The target is the dynein light chain of Emiliania huxleyi.

Target sequence: MDDDEGVAFEGETIKPLVERIVQKEIAPDYLWNAKSSDLQSVVIENILKELAAENENAAREGKRPFKFVVLCELQQNVGAGLANACTCHWDSSTDGHCVFKYETEHVQALVTVYGVQN

Starting nanobody binder, numbered sequentially along the chain: EVQLQASGGGLVQPGGSLRLSCAASGIISDSFAMSWYRQAPGKQREVVATIITADLTNYQDSVEGRFTISRDMAKNTVYLQMNSLKPEDTAVYFCNALNRDNLGRRYWGQGTQVTVSS

Modelled complex:
Amino acid sequence: MDDDEGVAFEGETIKPLVERIVQKEIAPDYLWNAKSSDLQSVVIENILKELAAENENAAREGKRPFKFVVLCELQQNVGAGLANACTCHWDSSTDGHCVFKYETEHVQALVTVYGVQN
Amino acid sequence: EVQLQASGGGLVQPGGSLRLSCAASGIISDSFAMSWYRQAPGKQREVVATIITADLTNYQDSVEGRFTISRDMAKNTVYLQMNSLKPEDTAVYFCNALNRDNLGRRYWGQGTQVTVSS
């Protein structure tokens, strides 16, 4: 019979968590500047904190934890083009990612969470 | 309902200092982003400084290093310390509150005039 259904990356669970944190932390009035790294760090750290909680929940259900990578790209919203691509050599049956794009008058943010099964 | 009262404007010589205050009536929680805007005659209103937390602040490049936004949660008040004032800082200054947990509703204070001239 089927295994524990929680072993694959659950993008539908992770994406709302990312959306909430990004929308709360990247205020609409926040201007892009060369010192935006503090904002990126807050976003990444808060996401990683929630992902750690998800791993603890998974462990209580007997599921294997994920290793996570969080990427936060922040650019000025001035109409410049950006092309970004990623491909992964991994186990597609368990590993995955989700992407959330957020835009204000001043900045564009692209936040990606990669999850790799231990 | 939140109402904001800005004060502390005035006439000052170049190189001088002023401290603007924005007192809020009603509860301003830590989920509020607080900002100062300014509008010079014939120009569009522009964001000058934003505070999300004591450690997450953001400034327009032209005021960075000279202006400091801060917040006293106990007094429900936001401040803008303006040092090394220049004639180009002359404008009407407005404070703004945005509750990011409640669908982004904004509250504006009345403006206070800052004039920097010899």
């Amino acid at each position: 019979m089927d295994d524990d259904e929680g072993v694959a990356f659950e993008g539908e669970t992770i994406k709302p968590l990312v959306e909430r944190i990004v929308q709360k932390e990247i205020a609409p009035d926040y201007l892009w500047n060369a010192k935006s790294s503090d904002l990126q760090s807050v976003v990444i750290e808060n996401i990683l904190k929630e992902l750690a909680a998800e791993n603890e929940n998974a462990a209580r259900e007997g599921k294997r934890p994920f290793k996570f990578v969080v990427l936060c790209e922040l650019q000025q919203n001035v109409g410049a083009g950006l092309a970004n691509a990623c491909t992964c050599h991994w186990d597609s049956s368990t590993d995955g990612h989700c992407v959330f794009k957020y835009e204000t008058e001043h900045v564009q943010a692209l936040v990606t969470v990669y999850g790799v099964q231990n | 309902e939140v109402q904001l009262q800005a004060s502390g404007g005035g006439l000052v010589q170049p190189g001088g200092s002023l401290r603007l205050s924005c007192a809020a009536s009603g509860i301003i929680s830590d989920s509020f982003a607080m900002s100062w805007y300014r509008q010079a005659p014939g120009k569009q209103r522009e964001v000058v400084a934003t505070i999300i937390t004591a450690d997450l602040t953001n400034y327009q490049d032209s005021v960075e290093g000279r202006f400091t936004i801060s917040r006293d949660m106990a007094k429900n008040t936001v401040y803008l310390q303006m040092n090394s004032l220049k004639p180009e800082d002359t404008a009407v200054y407005f404070c703004n509150a945005l509750n990011r947990d409640n669908l982004g509703r904004r509250y504006w204070g009345q403006g206070t005039q800052v004039t920097v001239s010899s």

Every structure and every change in binding here comes from computation, not experiment.

## Mutant 1

Is predicted binding weaker or stronger with Thr50→Ser?

Result: Neither. In the binder's CDR2, both side chains only graze target Asp29, so the missing methyl seems to matter little. Binder Leu103 picks up contact with target Gln23, but the parent sequence stays.

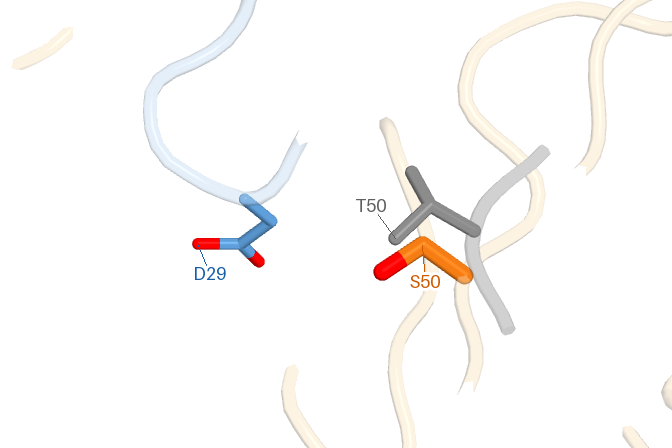
Thr50→Ser beside Asp29, with the old side chain gray, the new one orange and target residues blue. Throughout, dashed lines are the polar contacts of just the one model drawn; some don't hold up in repeat predictions, and the text doesn't count them.

## Mutant 2

Is any binding penalty predicted from Ala33→Ile with Asn58→Leu?

Result: Yes, a large one. In the parent, Ala33 in CDR1 grazes target Ala27, while Asn58 in CDR2 rests against target Tyr30 and Leu31 and hydrogen-bonds to the Leu31 backbone. Leucine's side chain cannot hydrogen-bond, but the mutant has no reliable pose and either substitution could be responsible. Both are dropped.

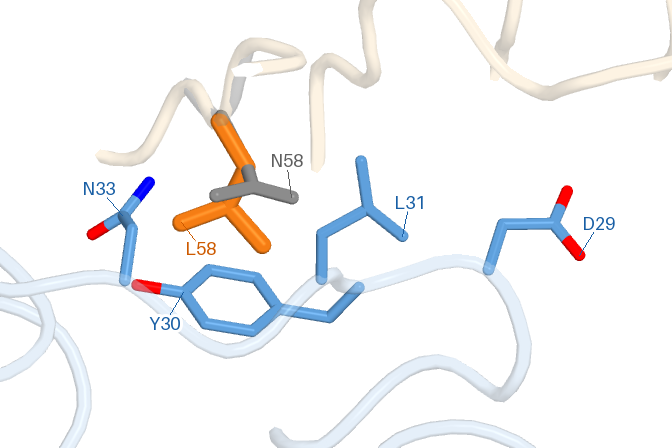
Asn58→Leu overlaid on the parent's pose, near target Tyr30 and Leu31.

## Mutant 3

Is the Ser31→Arg, Ser35→Asp mutant predicted to outperform the parent at binding?

Result: No, it underperforms badly, and its placement is uncertain. In CDR1, Ser31 has no lasting target contact, but Ser35 hydrogen-bonds to target Asp29. An aspartate there might repel Asp29, although the arginine's effect cannot be separated out. Neither is kept.

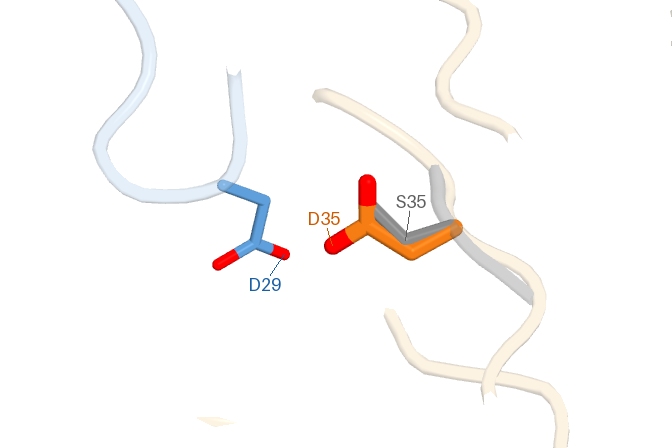
Ser35→Asp overlaid on the parent's pose, beside target Asp29.

## Mutant 4

Weaker or stronger: what is predicted for Arg106→Lys?

Result: Weaker. Arg106 in CDR3 forms a salt bridge with target Asp29. Lysine preserves the charge yet yields no dependable pose, suggesting that arginine's reach or its flat, hydrogen-bonding tip matters too. Arginine stays.

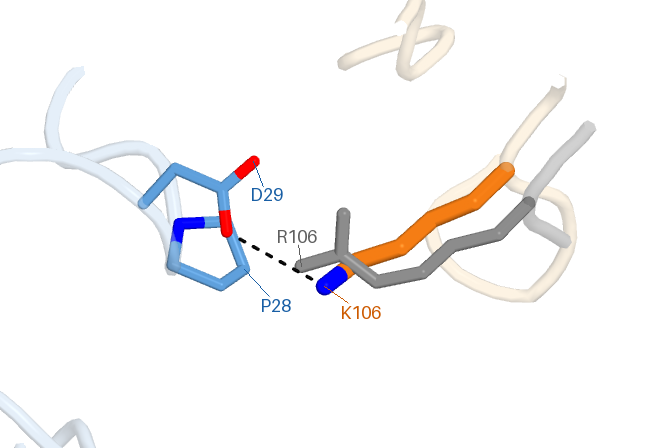
Arg106→Lys near target Pro28 and Asp29.

## Mutant 5

Does Asn96→Arg carry any predicted binding penalty?

Result: Yes, a heavy one. Asn96 in CDR3 lies just within reach of target Asp29. Arginine could complement that charge, but may be too bulky among the binder side chains already surrounding it. With no trustworthy pose, that remains an inference. The parent stands.

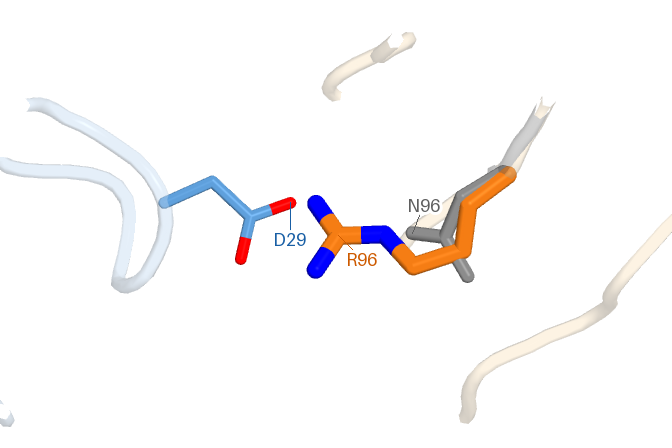
Asn96→Arg overlaid on the parent's pose, beside target Asp29.

## Mutant 6

Should Tyr59→Leu with Arg100→Ser outperform the parent in predicted binding?

Result: No, it falls far short, without a settled pose. Tyr59 in CDR2 only brushes target Leu31 and Asn33, whereas Arg100 in CDR3 lies against target Lys24 and hydrogen-bonds to its backbone. Serine may be too short to do either, though this pair cannot isolate the cause. Both are discarded.

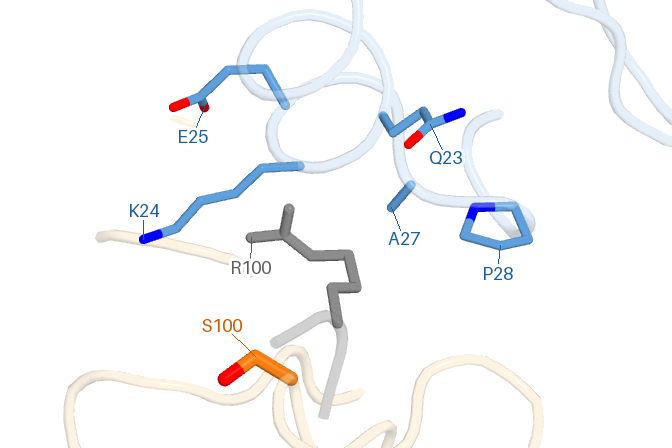
Arg100→Ser overlaid on the parent's pose, near target Gln23, Lys24 and Glu25.

## Mutant 7

Is the binder with Ser35→Lys expected to be weaker or stronger?

Result: Much weaker, with no reliable placement. Lysine offers target Asp29 an opposite charge in place of serine's hydrogen bond. Since mutants with either charge here fare poorly, the position probably needs a small, neutral donor. Serine remains.

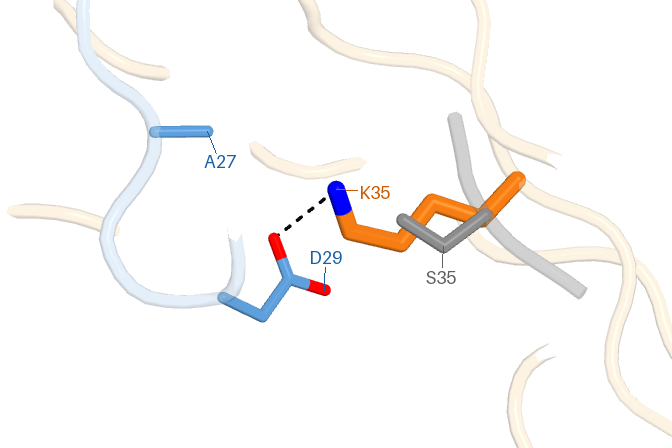
Ser35→Lys near target Ala27 and Asp29.

## Mutant 8

Is any binding penalty expected from Thr50→Ile with Asn58→His?

Result: Yes, a severe one. Isoleucine removes a hydroxyl near target Asp29, and histidine puts a ring where asparagine meets the target's Leu31 backbone. Either might spoil the fit against this loop, but the pose is too uncertain to tell. The parent is retained.

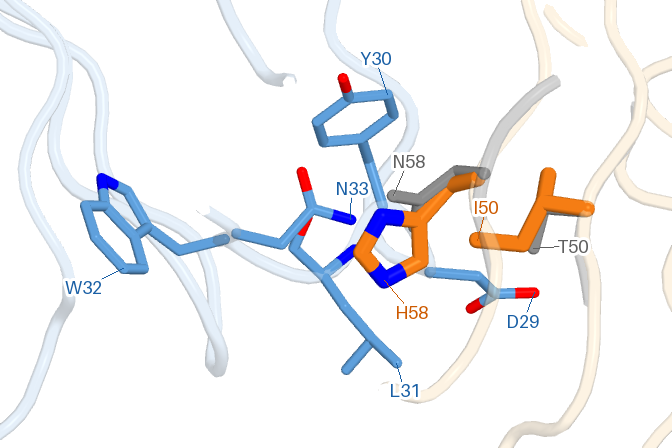
Asn58→His and Thr50→Ile overlaid on the parent's pose, along target Asp29 to Asn33.

## Mutant 9

Does the Ala33→Met mutant outperform the parent in predicted binding?

Result: No, it does far worse and lacks a credible pose. Alanine's methyl already reaches the edge of target Ala27, so there may be little room for more, which would also fit the earlier isoleucine mutant. Alanine stays.

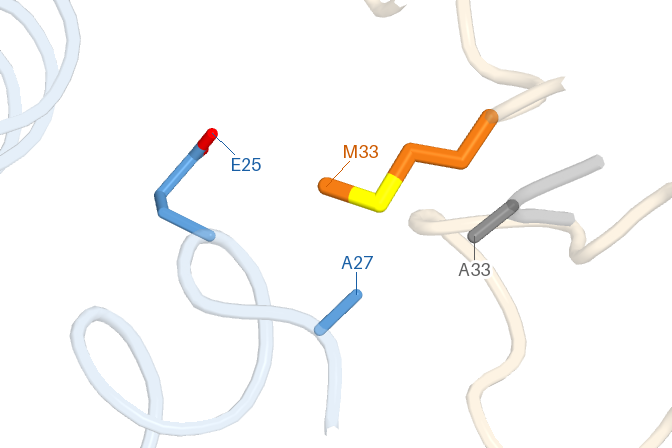
Ala33→Met near target Glu25 and Ala27.

## Mutant 10

Does Ile52→Leu make predicted binding weaker or stronger?

Result: Stronger. Ile52 in CDR2 sits against target Ala27, whereas leucine lightly touches target Glu25, Ala27, Tyr30 and Leu39. Branching farther from the backbone may suit this largely hydrophobic patch. Elsewhere, binder Asp101 gains packing on target Lys24, and binder Glu64 loses its salt bridge to target Lys35. This mutant becomes the parent sequence.

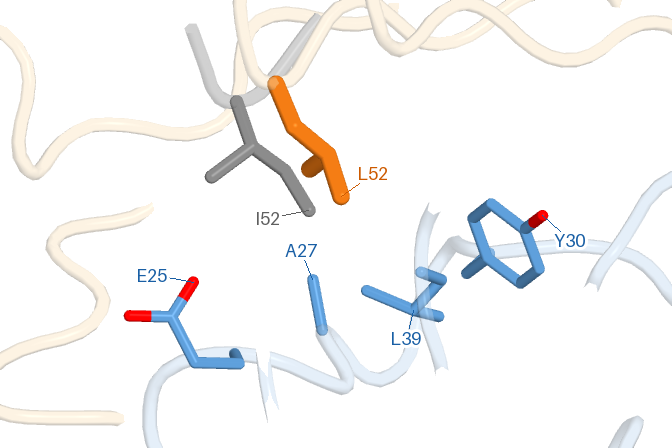
Ile52→Leu among target Glu25, Ala27, Tyr30 and Leu39.

## Mutant 11

Is there a predicted binding penalty for Thr50→Lys?

Result: Yes, a large one, and the pose is unresolved. Threonine skims target Asp29, and lysine may be too long to fit there despite its favorable charge. Together with the serine and isoleucine mutants, this suggests a preference for a small hydroxyl side chain. Threonine is kept.

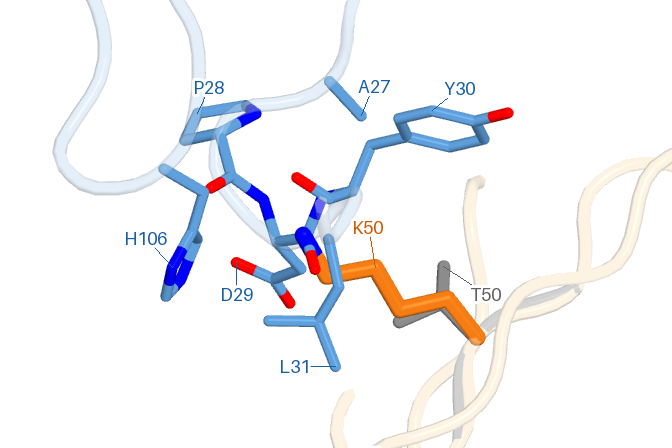
Thr50→Lys overlaid on the parent's pose, beside target Ala27 to Leu31 and His106.

## Mutant 12

Is the Phe32→Tyr mutant expected to outperform the parent at binding?

Result: No, they perform about alike. Neither ring at this CDR1 position makes persistent contact with the target, so the added hydroxyl apparently finds no partner there. The parent is unchanged.

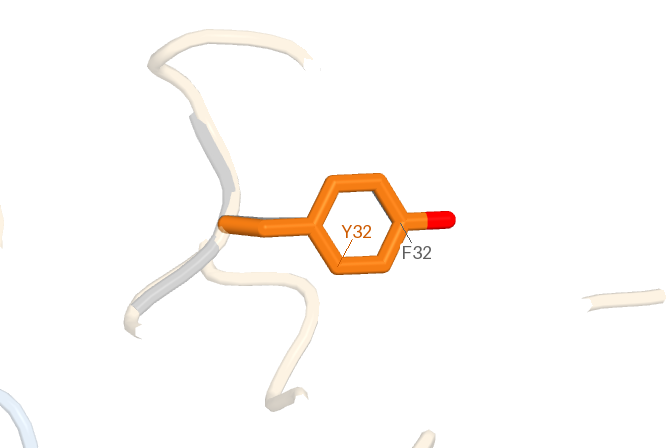
Phe32→Tyr, with no target residue close enough to draw.

## Mutant 13

Weaker or stronger: how does Asp55→Gly with Asn58→Ser fare in the prediction?

Result: Much stronger. In CDR2, glycine removes a negative charge that brushed target Asp38, possibly easing repulsion. Serine keeps asparagine's packing on target Tyr30 and Leu31 and its hydrogen bond to the Leu31 backbone, with less bulk.

Binder Thr50 now packs against target Asp29, and Leu52 against target Ala27 and Leu39, hinting that CDR2 sits closer. Binder Arg100 loses a salt bridge to target Glu25, and Asp101 its packing on target Lys24. Neither substitution can be credited alone, and both enter the parent sequence.

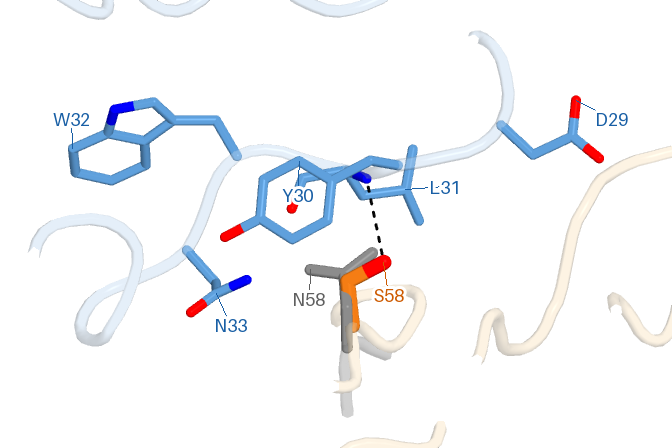
Asn58→Ser beside target Tyr30 and Leu31.

## Mutant 14

Does the prediction show any binding penalty from Ser29→Phe?

Result: None; it brings a large bonus. Neither residue at this CDR1 position holds a contact with the target. Binder Asp101 regains packing on target Lys24, while binder Ala54 loses it on target Val42. These contacts do not explain the gain, though a change in loop shape might. Phe29 joins the parent sequence.

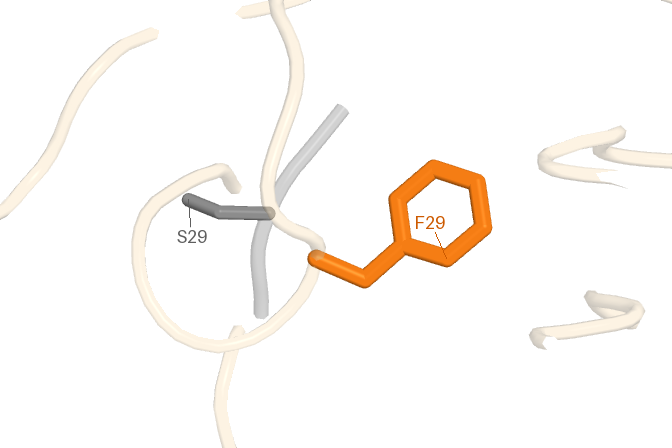
Ser29→Phe, with no target residue near enough to show.

## Mutant 15

Is the Tyr59→Phe mutant predicted to outperform the parent at binding?

Result: No, the two are about level. Both rings make only glancing contact with target Leu31, so the hydroxyl appears dispensable. The parent keeps its tyrosine.

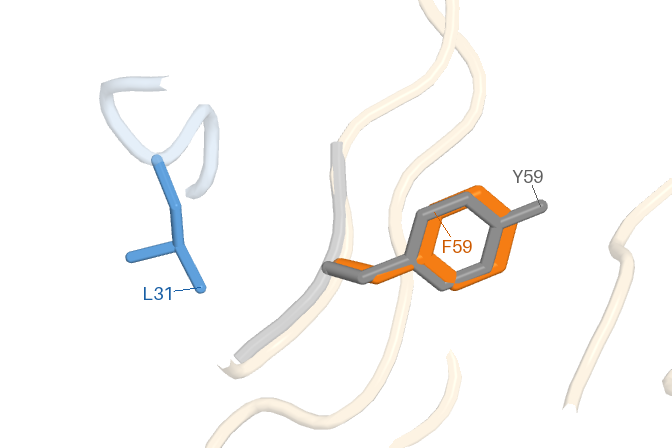
Tyr59→Phe beside target Leu31.

## Mutant 16

Is modelled binding weaker or stronger with Arg106→Leu?

Result: Far weaker, with no convincing pose. Leucine cannot form the salt bridge to target Asp29. Lysine at least keeps the charge and costs less against its own parent, suggesting that both charge and shape count. Arg106 stays.

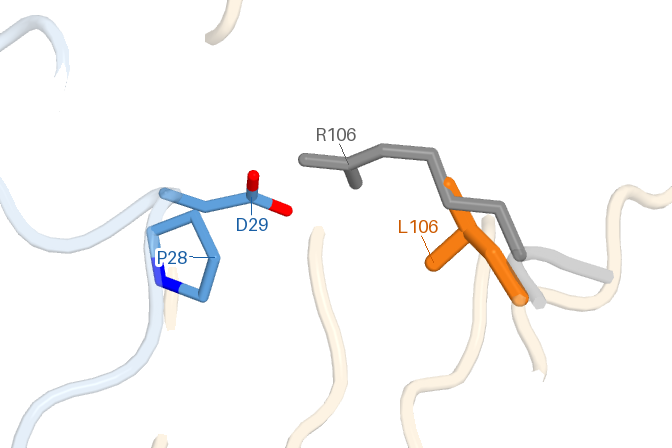
Arg106→Leu overlaid on the parent's pose, near target Pro28 and Asp29.

## Mutant 17

Is any binding penalty computed for Ala33→Val with Ala54→Lys?

Result: Yes, a penalty. Both alanines touch the target only lightly. Valine now presses on target Ala27, while lysine in CDR2 packs against target Glu25 and Val42 and forms a salt bridge with Glu25.

However, binder Ser35, Leu52 and Arg100 lose their packing on target Asp29, Ala27 and Lys24, respectively. Added bulk may prop the interface apart, though the blame cannot be divided. Neither substitution is kept.

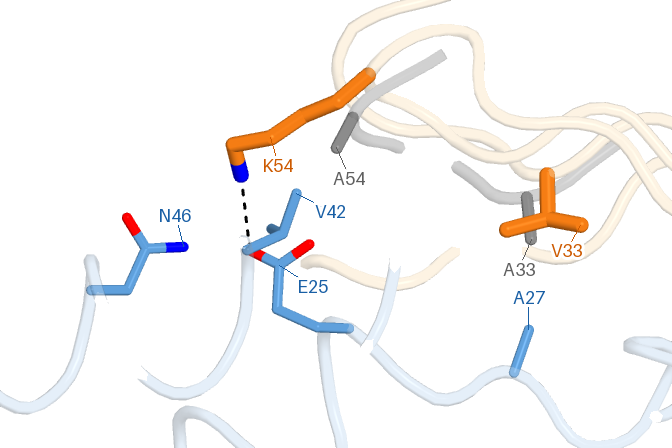
Ala54→Lys and Ala33→Val near target Glu25, Ala27, Val42 and Asn46.

## What the target wants

The best design is mutant 14, which carries Ser29→Phe, Ile52→Leu, Asp55→Gly and Asn58→Ser. It has a confidently modelled interface and is predicted to bind far better than the starting nanobody.

Final sequence: EVQLQASGGGLVQPGGSLRLSCAASGIIFDSFAMSWYRQAPGKQREVVATILTAGLTSYQDSVEGRFTISRDMAKNTVYLQMNSLKPEDTAVYFCNALNRDNLGRRYWGQGTQVTVSS

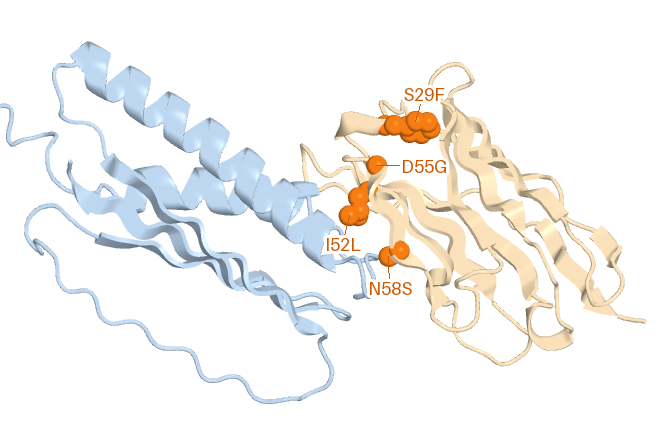
The final complex, with the target pale blue, the binder pale orange and the substituted side chains as orange spheres.

The predictions favor a close fit around the target's loop from Ala27 to Leu31, centered on Asp29. That aspartate takes hydrogen bonds from binder Ser35 and Tyr37, another to its backbone from Thr50, and a salt bridge from Arg106. Small hydroxyl side chains are favored at binder positions 35 and 50, and arginine at 106.

Nearby, hydrophobic side chains carry the packing: binder Leu52 on target Ala27, Tyr30 and Leu39, Leu56 on Asp38 and Leu39, Val47 on Leu31, and Leu98 on Pro28. Binder position 58 appears to suit a small polar residue that bonds to the Leu31 backbone, with Ser58 and Gly55 favored as a pair. Binder Phe29 is favored without any lasting target contact.

At the target's helix, binder Arg100 hydrogen-bonds to the Gln23 backbone and also reaches Tyr102. Binder Asp101 pairs with target Lys24, Thr53 bonds to Glu25, and Leu103 rests on Gln23.

The predictions argue against enlarging binder Ala33, replacing Arg106, or placing long, positive side chains at positions 35, 50 and 96. Near target Asp29, an opposite charge seems to help only where it fits.